The starting design is an antibody Fv that sits against a putative metal-binding protein from Bradyrhizobium, touching it mainly through the light chain, with help from CDR-H3. Every structure and binding outcome described here is computed, not measured.

Target sequence: MHPEASKLIFEEEVGRWPPDLASTRGWIMHEVAYPVIDCEFTRPGRTPLRLKMSFDDWDDQPPSIALLSSAGALLSSLPPNLSNIYNPSAHPITGRPFVCVAGSREFHTHSSHLNEPWSQFRGKPGFGIGDIMTKLWHGWLKGAG

Starting design: VH: EVQLVESGGGLIQPGGSLRLSCAASGFTFSNSDMSWVRQAPGKGLEWVSVIGENGKTYYADSVKGRFTISRDNSKNTLYLQMSSLRAEDTAVYYCARDLWSAFDYWGQGTMVTVSS VL: DIQMTQSPFTLSASVGDRVTITCRASQSDVPYYNWYQQKPGKAPKLLIYAAFLLYSGVPSRFSGSESGTDFTLTISSLQPEDFATYYCQQGDDDSYTFGQGTKVEIK

Predicted starting complex, target first:
Amino acid sequence: MHPEASKLIFEEEVGRWPPDLASTRGWIMHEVAYPVIDCEFTRPGRTPLRLKMSFDDWDDQPPSIALLSSAGALLSSLPPNLSNIYNPSAHPITGRPFVCVAGSREFHTHSSHLNEPWSQFRGKPGFGIGDIMTKLWHGWLKGAG
Amino acid sequence: EVQLVESGGGLIQPGGSLRLSCAASGFTFSNSDMSWVRQAPGKGLEWVSVIGENGKTYYADSVKGRFTISRDNSKNTLYLQMSSLRAEDTAVYYCARDLWSAFDYWGQGTMVTVSS
Amino acid sequence: DIQMTQSPFTLSASVGDRVTITCRASQSDVPYYNWYQQKPGKAPKLLIYAAFLLYSGVPSRFSGSESGTDFTLTISSLQPEDFATYYCQQGDDDSYTFGQGTKVEIK
Repeated sequence: MHPEASKLIFEEEVGRWPPDLASTRGWIMHEVAYPVIDCEFTRPGRTPLRLKMSFDDWDDQPPSIALLSSAGALLSSLPPNLSNIYNPSAHPITGRPFVCVAGSREFHTHSSHLNEPWSQFRGKPGFGIGDIMTKLWHGWLKGAG
Repeated sequence: EVQLVESGGGLIQPGGSLRLSCAASGFTFSNSDMSWVRQAPGKGLEWVSVIGENGKTYYADSVKGRFTISRDNSKNTLYLQMSSLRAEDTAVYYCARDLWSAFDYWGQGTMVTVSS
Repeated sequence: DIQMTQSPFTLSASVGDRVTITCRASQSDVPYYNWYQQKPGKAPKLLIYAAFLLYSGVPSRFSGSESGTDFTLTISSLQPEDFATYYCQQGDDDSYTFGQGTKVEIK
């Protein structure tokens, strides 16, 4: 996809979000500018989780999602009791914990999911940027922290 | 085109049993969670039961121990086995597809009437 | 169990009005709040899911928002086809709860 077309799709999706979404959900938005969303999930008494997402070539490609500490360092281990969409095992390529759910690049490029290409999901209900963000937040929220 | 078609409703006496079926088409049934939702005449919506793609089942307290949800993926069919039926089970029963805890496709429903 | 308290029960409005329906959940940490429209004799239709996401094919005059345990459906400019009953619903992996409904009547 042409980079300008990808940028327009990204901006149209994010531009539809309620202006207070981040404050309502306890999200610290470190950056929201194509192709990046750098978001930290927070709640009093819980271990924060920061996700840096790259939406290059969206929506021909799903976002690549890096799991970070609050300081922005790549995580080598996860907070306890996250949903199973947060895989604590080393990804075969990065050697680090990763997001293992349909809608992440790390899922669709994993050897166990090559028969589930992003093309089967893109453009369908439940696979927009807001859907992916909400699923990631839900997976963190259900954890014990 | 997603379609869900319920069948098996009818008139039954209290304490009776009835099996509802829902024929699904237009999507990969085996990859979807499926629910039953009911609506008594003139009343609101009430969730009844869900069966996951992994086969796990959950029930509303009002039907637990009396109703059994099941699926046959080879036939793209969802079932609800109802037993020990009561007057308060009288409702239209909808089959619904689960999209991340929302119901994005519904059948037209089948009526179950429990009356002496 | 999550309890959902929906208000108002009945609402009268004119075409072109801004309509707001509110649902209050008994707990704030459950992640999925959904809105449905139901017309007499018909199955419900999904409008909004995850509190703010517009379902495919739903007109943009429908929107959802959240504040703590309060969840709001807004119709920015009521149309004649929007005469219906609206339900909120909370969902989790193993448990689902509907509000009691709001009937929207066109004056």

Binder residues carry the prefix H: (heavy chain) or L: (light chain), and target residues have none. Numbering is sequential along each chain and follows no antibody scheme.

In CDR-H3, H:Leu99 rests on Pro125, and H:Trp100 lies against Gly126, Phe127 and Lys135. In CDR-L1, L:Pro31 and L:Tyr32 meet His138, the tyrosine also reaching Thr134. In CDR-L2, L:Phe52 covers Trp17, Pro18, Leu21 and Arg25, L:Leu53 touches Gly130 and Asp131, and L:Tyr55 leans on Pro125. Hydrogen bonds join the L:Ala50 backbone to Arg25 and the framework residue L:Tyr49 to Asp131. Salt bridges link L:Glu66, also in the framework, to Arg25, and L:Asp92 of CDR-L3 to Lys142. Each mutant is built on and compared with the template, the best design so far.

The first mutant combines L:Asp29Trp, L:Tyr32Phe, L:Leu53Ile and L:Asp93Glu, and is predicted to bind far less strongly than the template. It has no reliable pose, so its contacts cannot be read. In the template the two aspartates only graze the target, whereas L:Tyr32 and L:Leu53 lie on the helix running from Gly130 toward Lys142. The bulk of the tryptophan or the loss of the tyrosine hydroxyl could be responsible, but neither is tested alone.

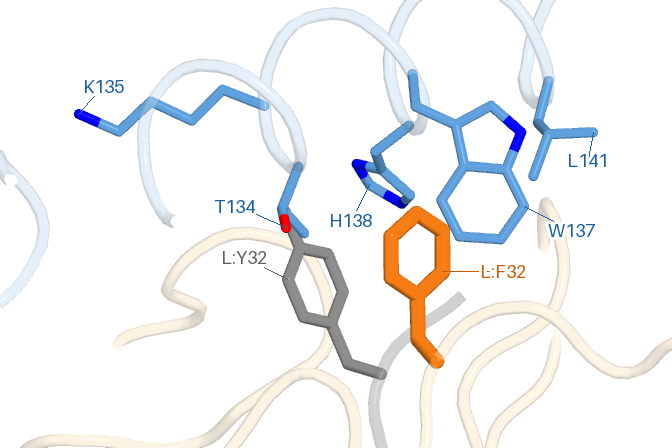
L:Tyr32Phe beside Thr134, Trp137 and His138, with the old side chain gray, the new one orange and target residues blue. Dashes in these pictures mark polar contacts in a single prediction; a bond that most other predictions lack is treated as absent in the text.

The binder is next altered by H:Trp100Gln, L:Phe52Trp and L:Asp92Gln, and its predicted grip on the target loosens. H:Gln100 merely brushes Gly126, Asp131 and Lys135, in place of the packing that the indole supplies. L:Trp52 keeps Trp17, Pro18 and Leu21 but trades Arg25 for Gly130, and the neutral L:Gln92 gives up the salt bridge to Lys142. Losing an aromatic surface and a charge pair together plausibly accounts for the decline.

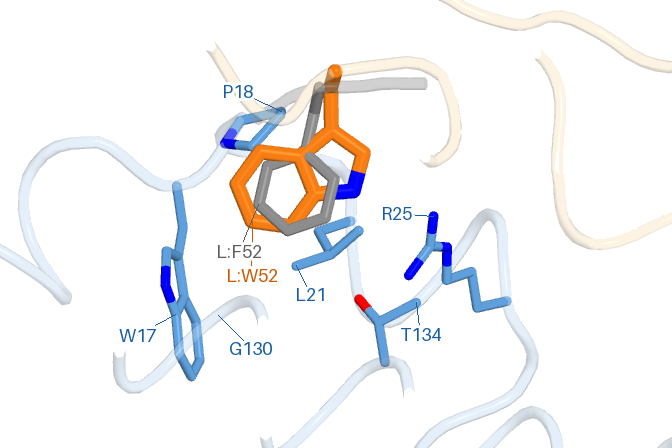
L:Phe52Trp with Trp17, Pro18, Leu21, Arg25 and Gly130.

Applied to the template, H:Trp100Phe, L:Pro31Ala and L:Leu53Ile favor predicted binding. The smaller ring of H:Phe100 still covers Gly126, Phe127 and Lys135. L:Ala31 retains His138 and adds Trp137, while L:Ile53 takes over the leucine's contacts with Gly130 and Asp131. The bridge from L:Asp92 to Lys142 disappears, so this particular pair seems dispensable. Compact nonpolar side chains may seat the binder better, although no single substitution can be credited. All three enter the template.

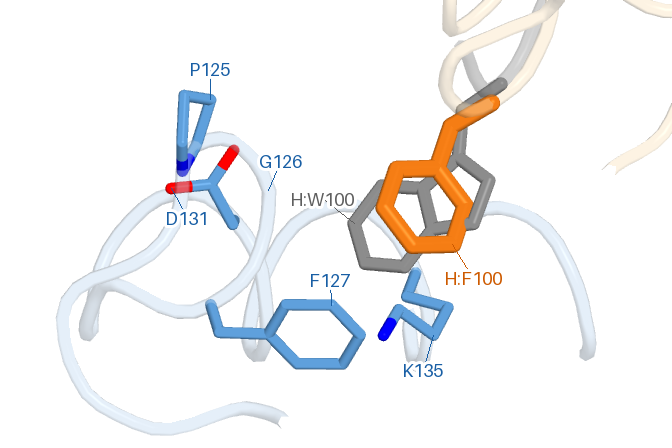
H:Trp100Phe with Gly126, Phe127 and Lys135.

The mutant carrying L:Asp29Gln, L:Tyr49Val and L:Asp92Gln is expected to bind far less avidly than the template, and it cannot be placed on the target with confidence. In the current template, L:Asp29 of CDR-L1 pairs with Arg43 and touches Leu141, while L:Tyr49 hydrogen-bonds to both Asp131 and the Gly126 backbone. Glutamine lacks the charge for the first role, and valine lacks the reach and hydroxyl for the second. These are likelier causes than the change at L:Asp92, which only skims His138 and Lys142.

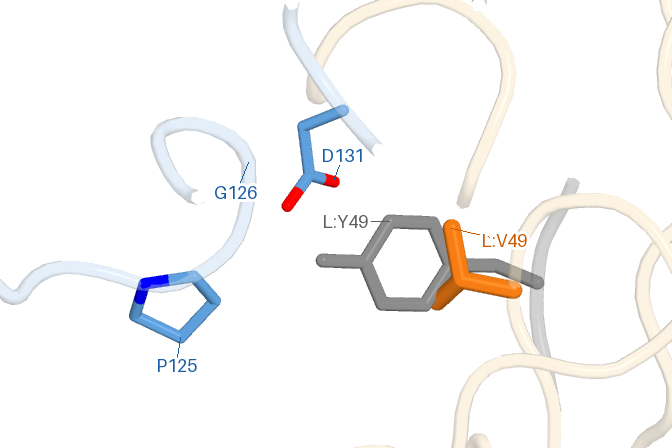
L:Tyr49Val, overlaid on the template's pose, with Pro125, Gly126 and Asp131.

With H:Leu99Phe, H:Ser101Gly and L:Asp29Ile, the design ranks below the template in predicted binding. H:Phe99 extends the leucine's contact with Pro125 to Gly126, and position H:101 makes no lasting contact in either form. L:Ile29, however, loses the Arg43 salt bridge and the Leu141 contact and finds nothing to replace them. That uncompensated loss is the most visible candidate for the drop.

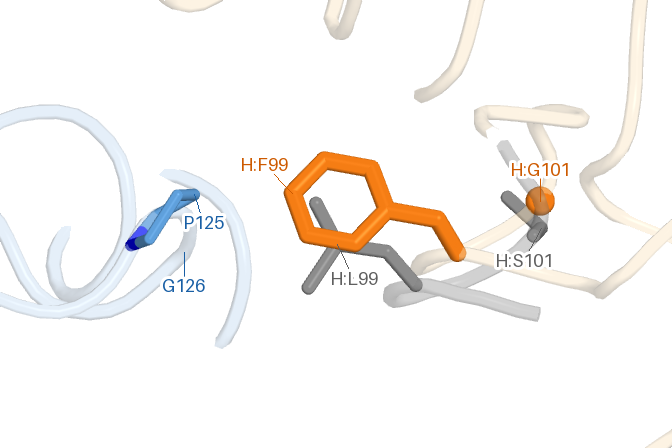
H:Leu99Phe and H:Ser101Gly with Pro125 and Gly126.

Given H:Phe100Asn, L:Ala31Tyr, L:Tyr33His and L:Ser95Leu, the binder is predicted to engage the target far less readily. The short, polar H:Asn100 hardly reaches Gly126 and Lys135. L:Tyr31 leaves His138, spreads over Arg25, Trp137 and Leu141, and hydrogen-bonds to Arg43. Meanwhile Arg25 loses its hydrogen bond to the L:Ala50 backbone and its packing with L:Glu66, which suggests that the large ring disturbs its neighbors. Positions L:33 and L:95 stay out of steady contact, and a restored bridge from L:Asp92 to Lys142 does not rescue the mutant.

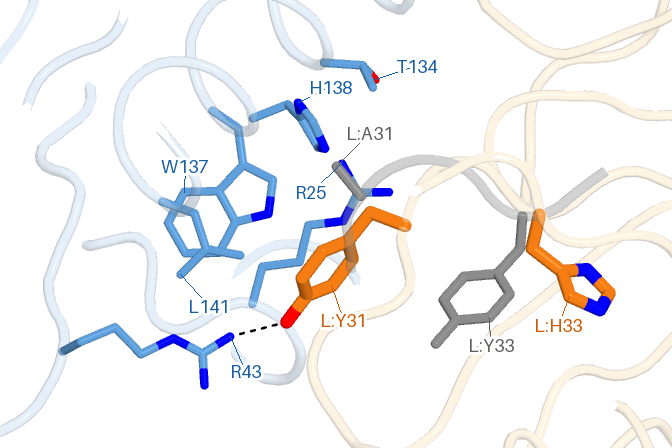
L:Ala31Tyr and L:Tyr33His with Arg25, Arg43, Trp137, His138 and Leu141.

Binding is next assessed for H:Phe100Trp, L:Asp29Ile, L:Val30Glu and L:Ile53Leu, and is computed to be far weaker than the template's. H:Trp100 contacts Asp131 in place of Phe127, and L:Leu53 keeps the isoleucine's partners. L:Ile29 again lies idle, while L:Glu30, at a previously uninvolved position, takes over Arg43 and Leu141. Elsewhere, L:Ala31 loses His138, L:Tyr49 loses its bond to Gly126, and L:Glu66 no longer packs against Arg25. These scattered losses suggest a shifted fit that the relocated salt bridge cannot offset.

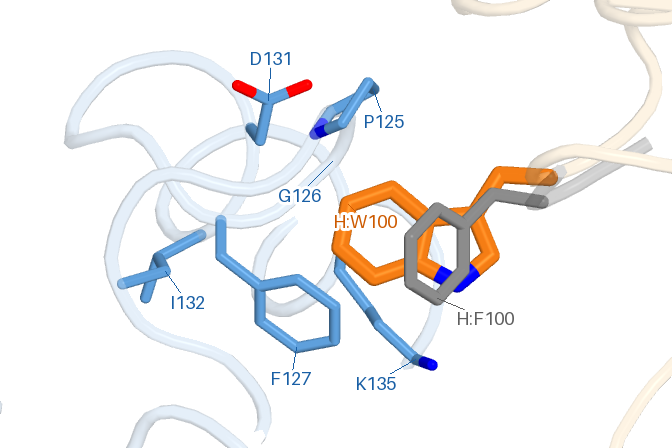
H:Phe100Trp with Gly126, Phe127, Asp131 and Lys135.

Altering the binder by H:Asn31Gln, L:Asp29Leu, L:Asp92Tyr and L:Asp93Glu greatly loosens its modelled grip, and no dependable pose emerges. In the template, H:Asn31 of CDR-H1 has no steady partner and L:Asp92 is marginal, but L:Asp29 pairs with Arg43 and L:Asp93 with Lys142. Removing one of these acids and lengthening the other beside a new bulky ring may spoil the match to this basic edge of the site.

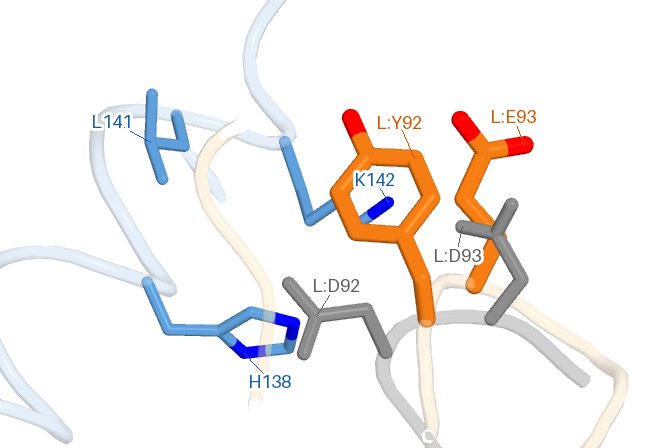
L:Asp93Glu and L:Asp92Tyr, overlaid on the template's pose, with His138, Leu141 and Lys142.

Introduced together, H:Leu99Gln, H:Phe100His, L:Tyr55Leu and L:Asp92Glu strongly disfavor predicted binding. The mutant's position on the target is uncertain. In the template, H:Leu99 and L:Tyr55 both rest on Pro125, and H:Phe100 covers the adjoining Gly126 and Phe127. Making the heavy-chain pair more polar while removing the tyrosine ring probably strips this stretch of much of its nonpolar cover.

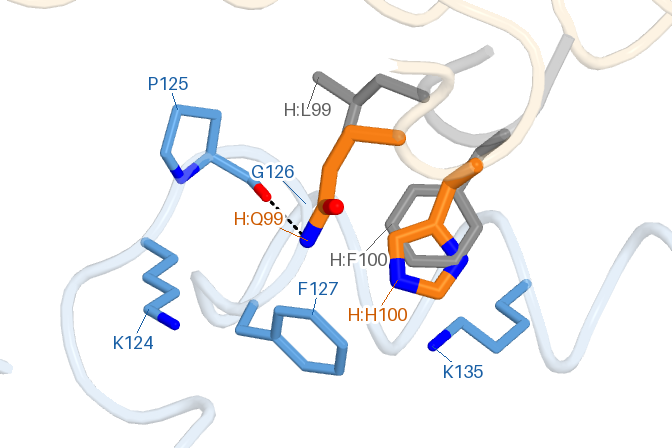
H:Phe100His and H:Leu99Gln with Pro125, Gly126, Phe127 and Lys135.

The mutant with H:Ser32Asp, H:Leu99Phe and L:Tyr33His is expected to bind more avidly than the template. H:Phe99 again spans Pro125 and Gly126, where a flat ring can lie against proline and the exposed backbone of glycine. Neither H:32 nor L:33 holds a steady contact before or after, and L:Asp93 loses its bridge to Lys142. The phenylalanine is the visible gain, but indirect effects of the other two cannot be excluded, and its earlier appearance in a weaker mutant shows that context matters. All three substitutions are carried forward.

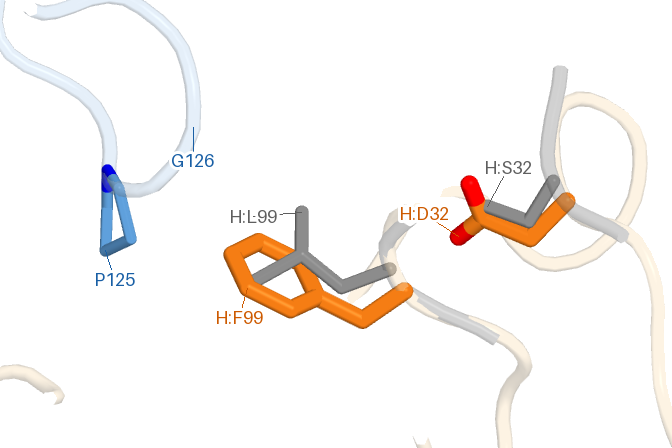
H:Leu99Phe and H:Ser32Asp with Pro125 and Gly126.

With H:Phe100Met, L:Tyr49Pro and L:Ile53Thr, the design falls far below the template in predicted binding and yields no trustworthy pose. The replaced residues together cover Gly126, Phe127, Gly130, Asp131 and Lys135. Proline cannot reproduce the tyrosine's hydrogen bonds and may distort the framework leading into CDR-L2. Methionine gives up a ring and threonine some nonpolar surface, so any of the three could contribute.

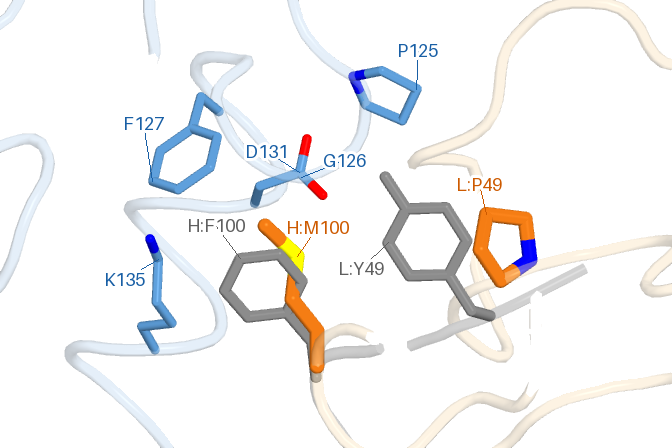
H:Phe100Met and L:Tyr49Pro, overlaid on the template's pose, with Gly126, Phe127, Asp131 and Lys135.

Bearing H:Phe100Asn, L:Asp29Glu and L:Ile53Leu, the binder is predicted to bind less readily. L:Glu29 preserves the aspartate's salt bridges, which in this template reach both Arg43 and Arg46, and L:Leu53 keeps Gly130 and Asp131. H:Asn100 once more makes only glancing contact, and L:Tyr49 loses its bond to the Gly126 backbone. The missing ring is the likeliest cause, and a new hydrogen bond from L:Asp92 to His138 does not make up the difference.

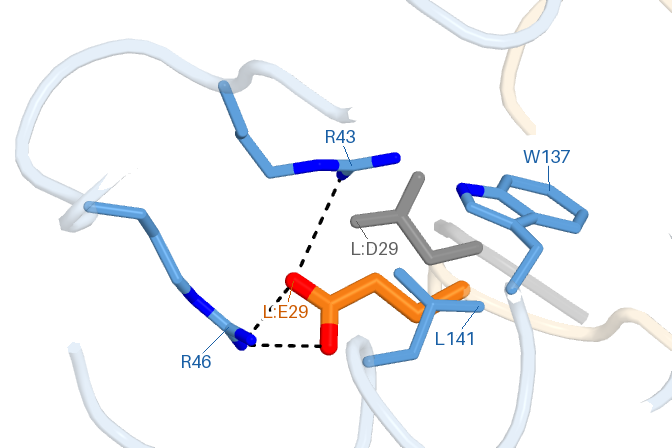
L:Asp29Glu with Arg43, Arg46, Trp137 and Leu141.

When H:Ser101Gly, H:Ala102Gly, L:Asp29Ile and L:Phe52Tyr are assessed, the mutant is computed to bind more strongly than the template. L:Ile29 forfeits the salt bridges, but this time it nestles against Arg43, Trp137 and Leu141. L:Tyr52 holds Trp17, Pro18, Leu21 and Arg25, although both it and L:Ile53 let go of Gly130. H:Phe100 exchanges Phe127 for Asp131 and Thr134, and L:Asp92 settles against His138. The glycines, like the residues they replace, make no steady contact, but they may let CDR-H3 adjust. Such reseating could explain why the isoleucine finds partners here and not in earlier mutants. All four substitutions join the template.

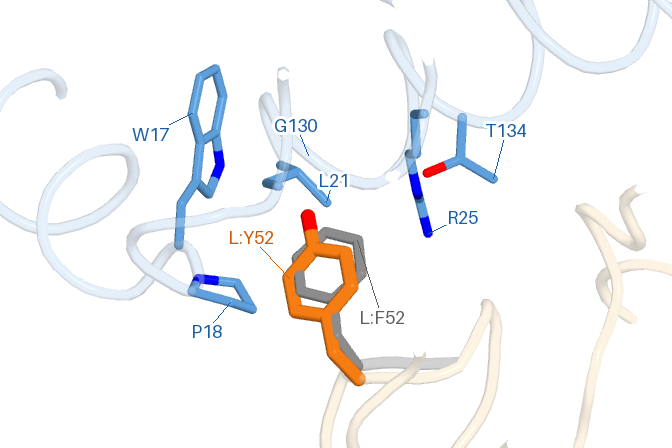
L:Phe52Tyr with Trp17, Pro18, Leu21 and Arg25.

The binder is then altered by H:Phe99Gly, H:Phe100Tyr and L:Tyr32Asn, and its predicted grip loosens sharply, leaving no credible pose. Glycine removes the ring over Pro125 and Gly126, and asparagine removes the one against Thr134 and His138. Tyrosine adds a hydroxyl that may fit poorly where H:Phe100 lies among Gly126, Asp131, Thr134 and Lys135. Lost aromatic packing is a reasonable explanation, though the effects cannot be separated.

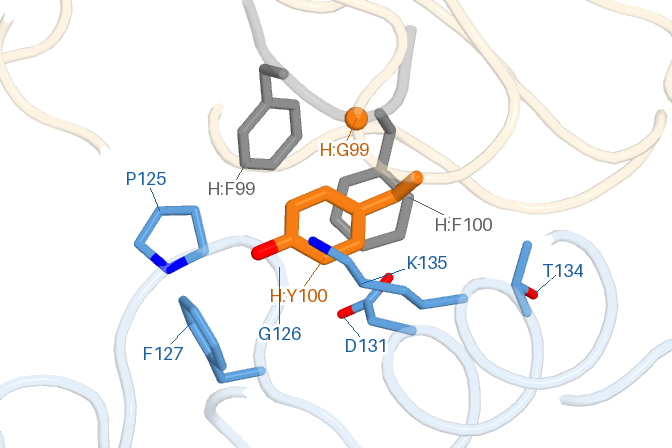
H:Phe100Tyr and H:Phe99Gly with Pro125, Gly126, Asp131, Thr134 and Lys135.

The best design overall carries H:Ser32Asp, H:Leu99Phe, H:Trp100Phe, H:Ser101Gly, H:Ala102Gly, L:Asp29Ile, L:Pro31Ala, L:Tyr33His, L:Phe52Tyr and L:Leu53Ile. It is predicted to bind far better than the starting design, and its interface is modelled with confidence.

Final design: VH: EVQLVESGGGLIQPGGSLRLSCAASGFTFSNDDMSWVRQAPGKGLEWVSVIGENGKTYYADSVKGRFTISRDNSKNTLYLQMSSLRAEDTAVYYCARDFFGGFDYWGQGTMVTVSS VL: DIQMTQSPFTLSASVGDRVTITCRASQSIVAYHNWYQQKPGKAPKLLIYAAYILYSGVPSRFSGSESGTDFTLTISSLQPEDFATYYCQQGDDDSYTFGQGTKVEIK

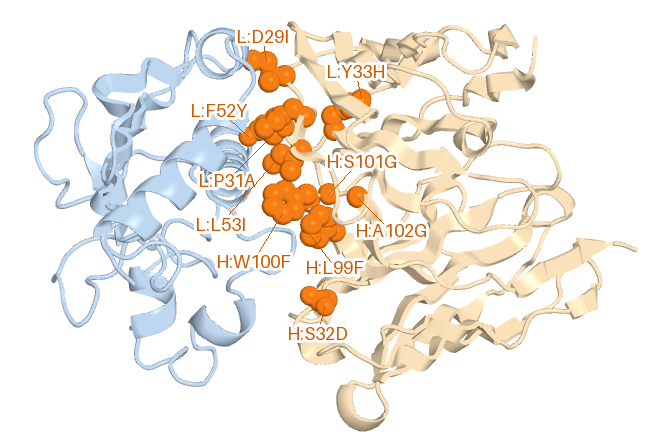
The whole final complex, with the target pale blue, the binder pale orange and the side chains that differ from the start as orange spheres.

Because substitutions always come in groups, the preferences at single positions are inferences. The predictions favor aromatic cover from Pro125 to His138: phenylalanine at H:99 and H:100, and tyrosine retained at L:32, L:55 and L:49, the last hydrogen-bonded to Asp131. They also favor a small residue at L:31 beside Trp137 and His138, isoleucine at L:53, and tyrosine or phenylalanine at L:52 over Trp17, Pro18 and Leu21, with Arg25 held by L:Glu66 and the L:Ala50 backbone. Position L:29 suits either an aspartate paired with Arg43 or an isoleucine, provided the isoleucine actually reaches Arg43, Trp137 and Leu141. Salt bridges to Lys142 appear expendable. The changes to avoid, as far as the predictions show, are polar or very small residues at H:99 and H:100, loss of the L:Tyr49 side chain, a bulky ring at L:31, and removal of the L:29 charge without new packing in return.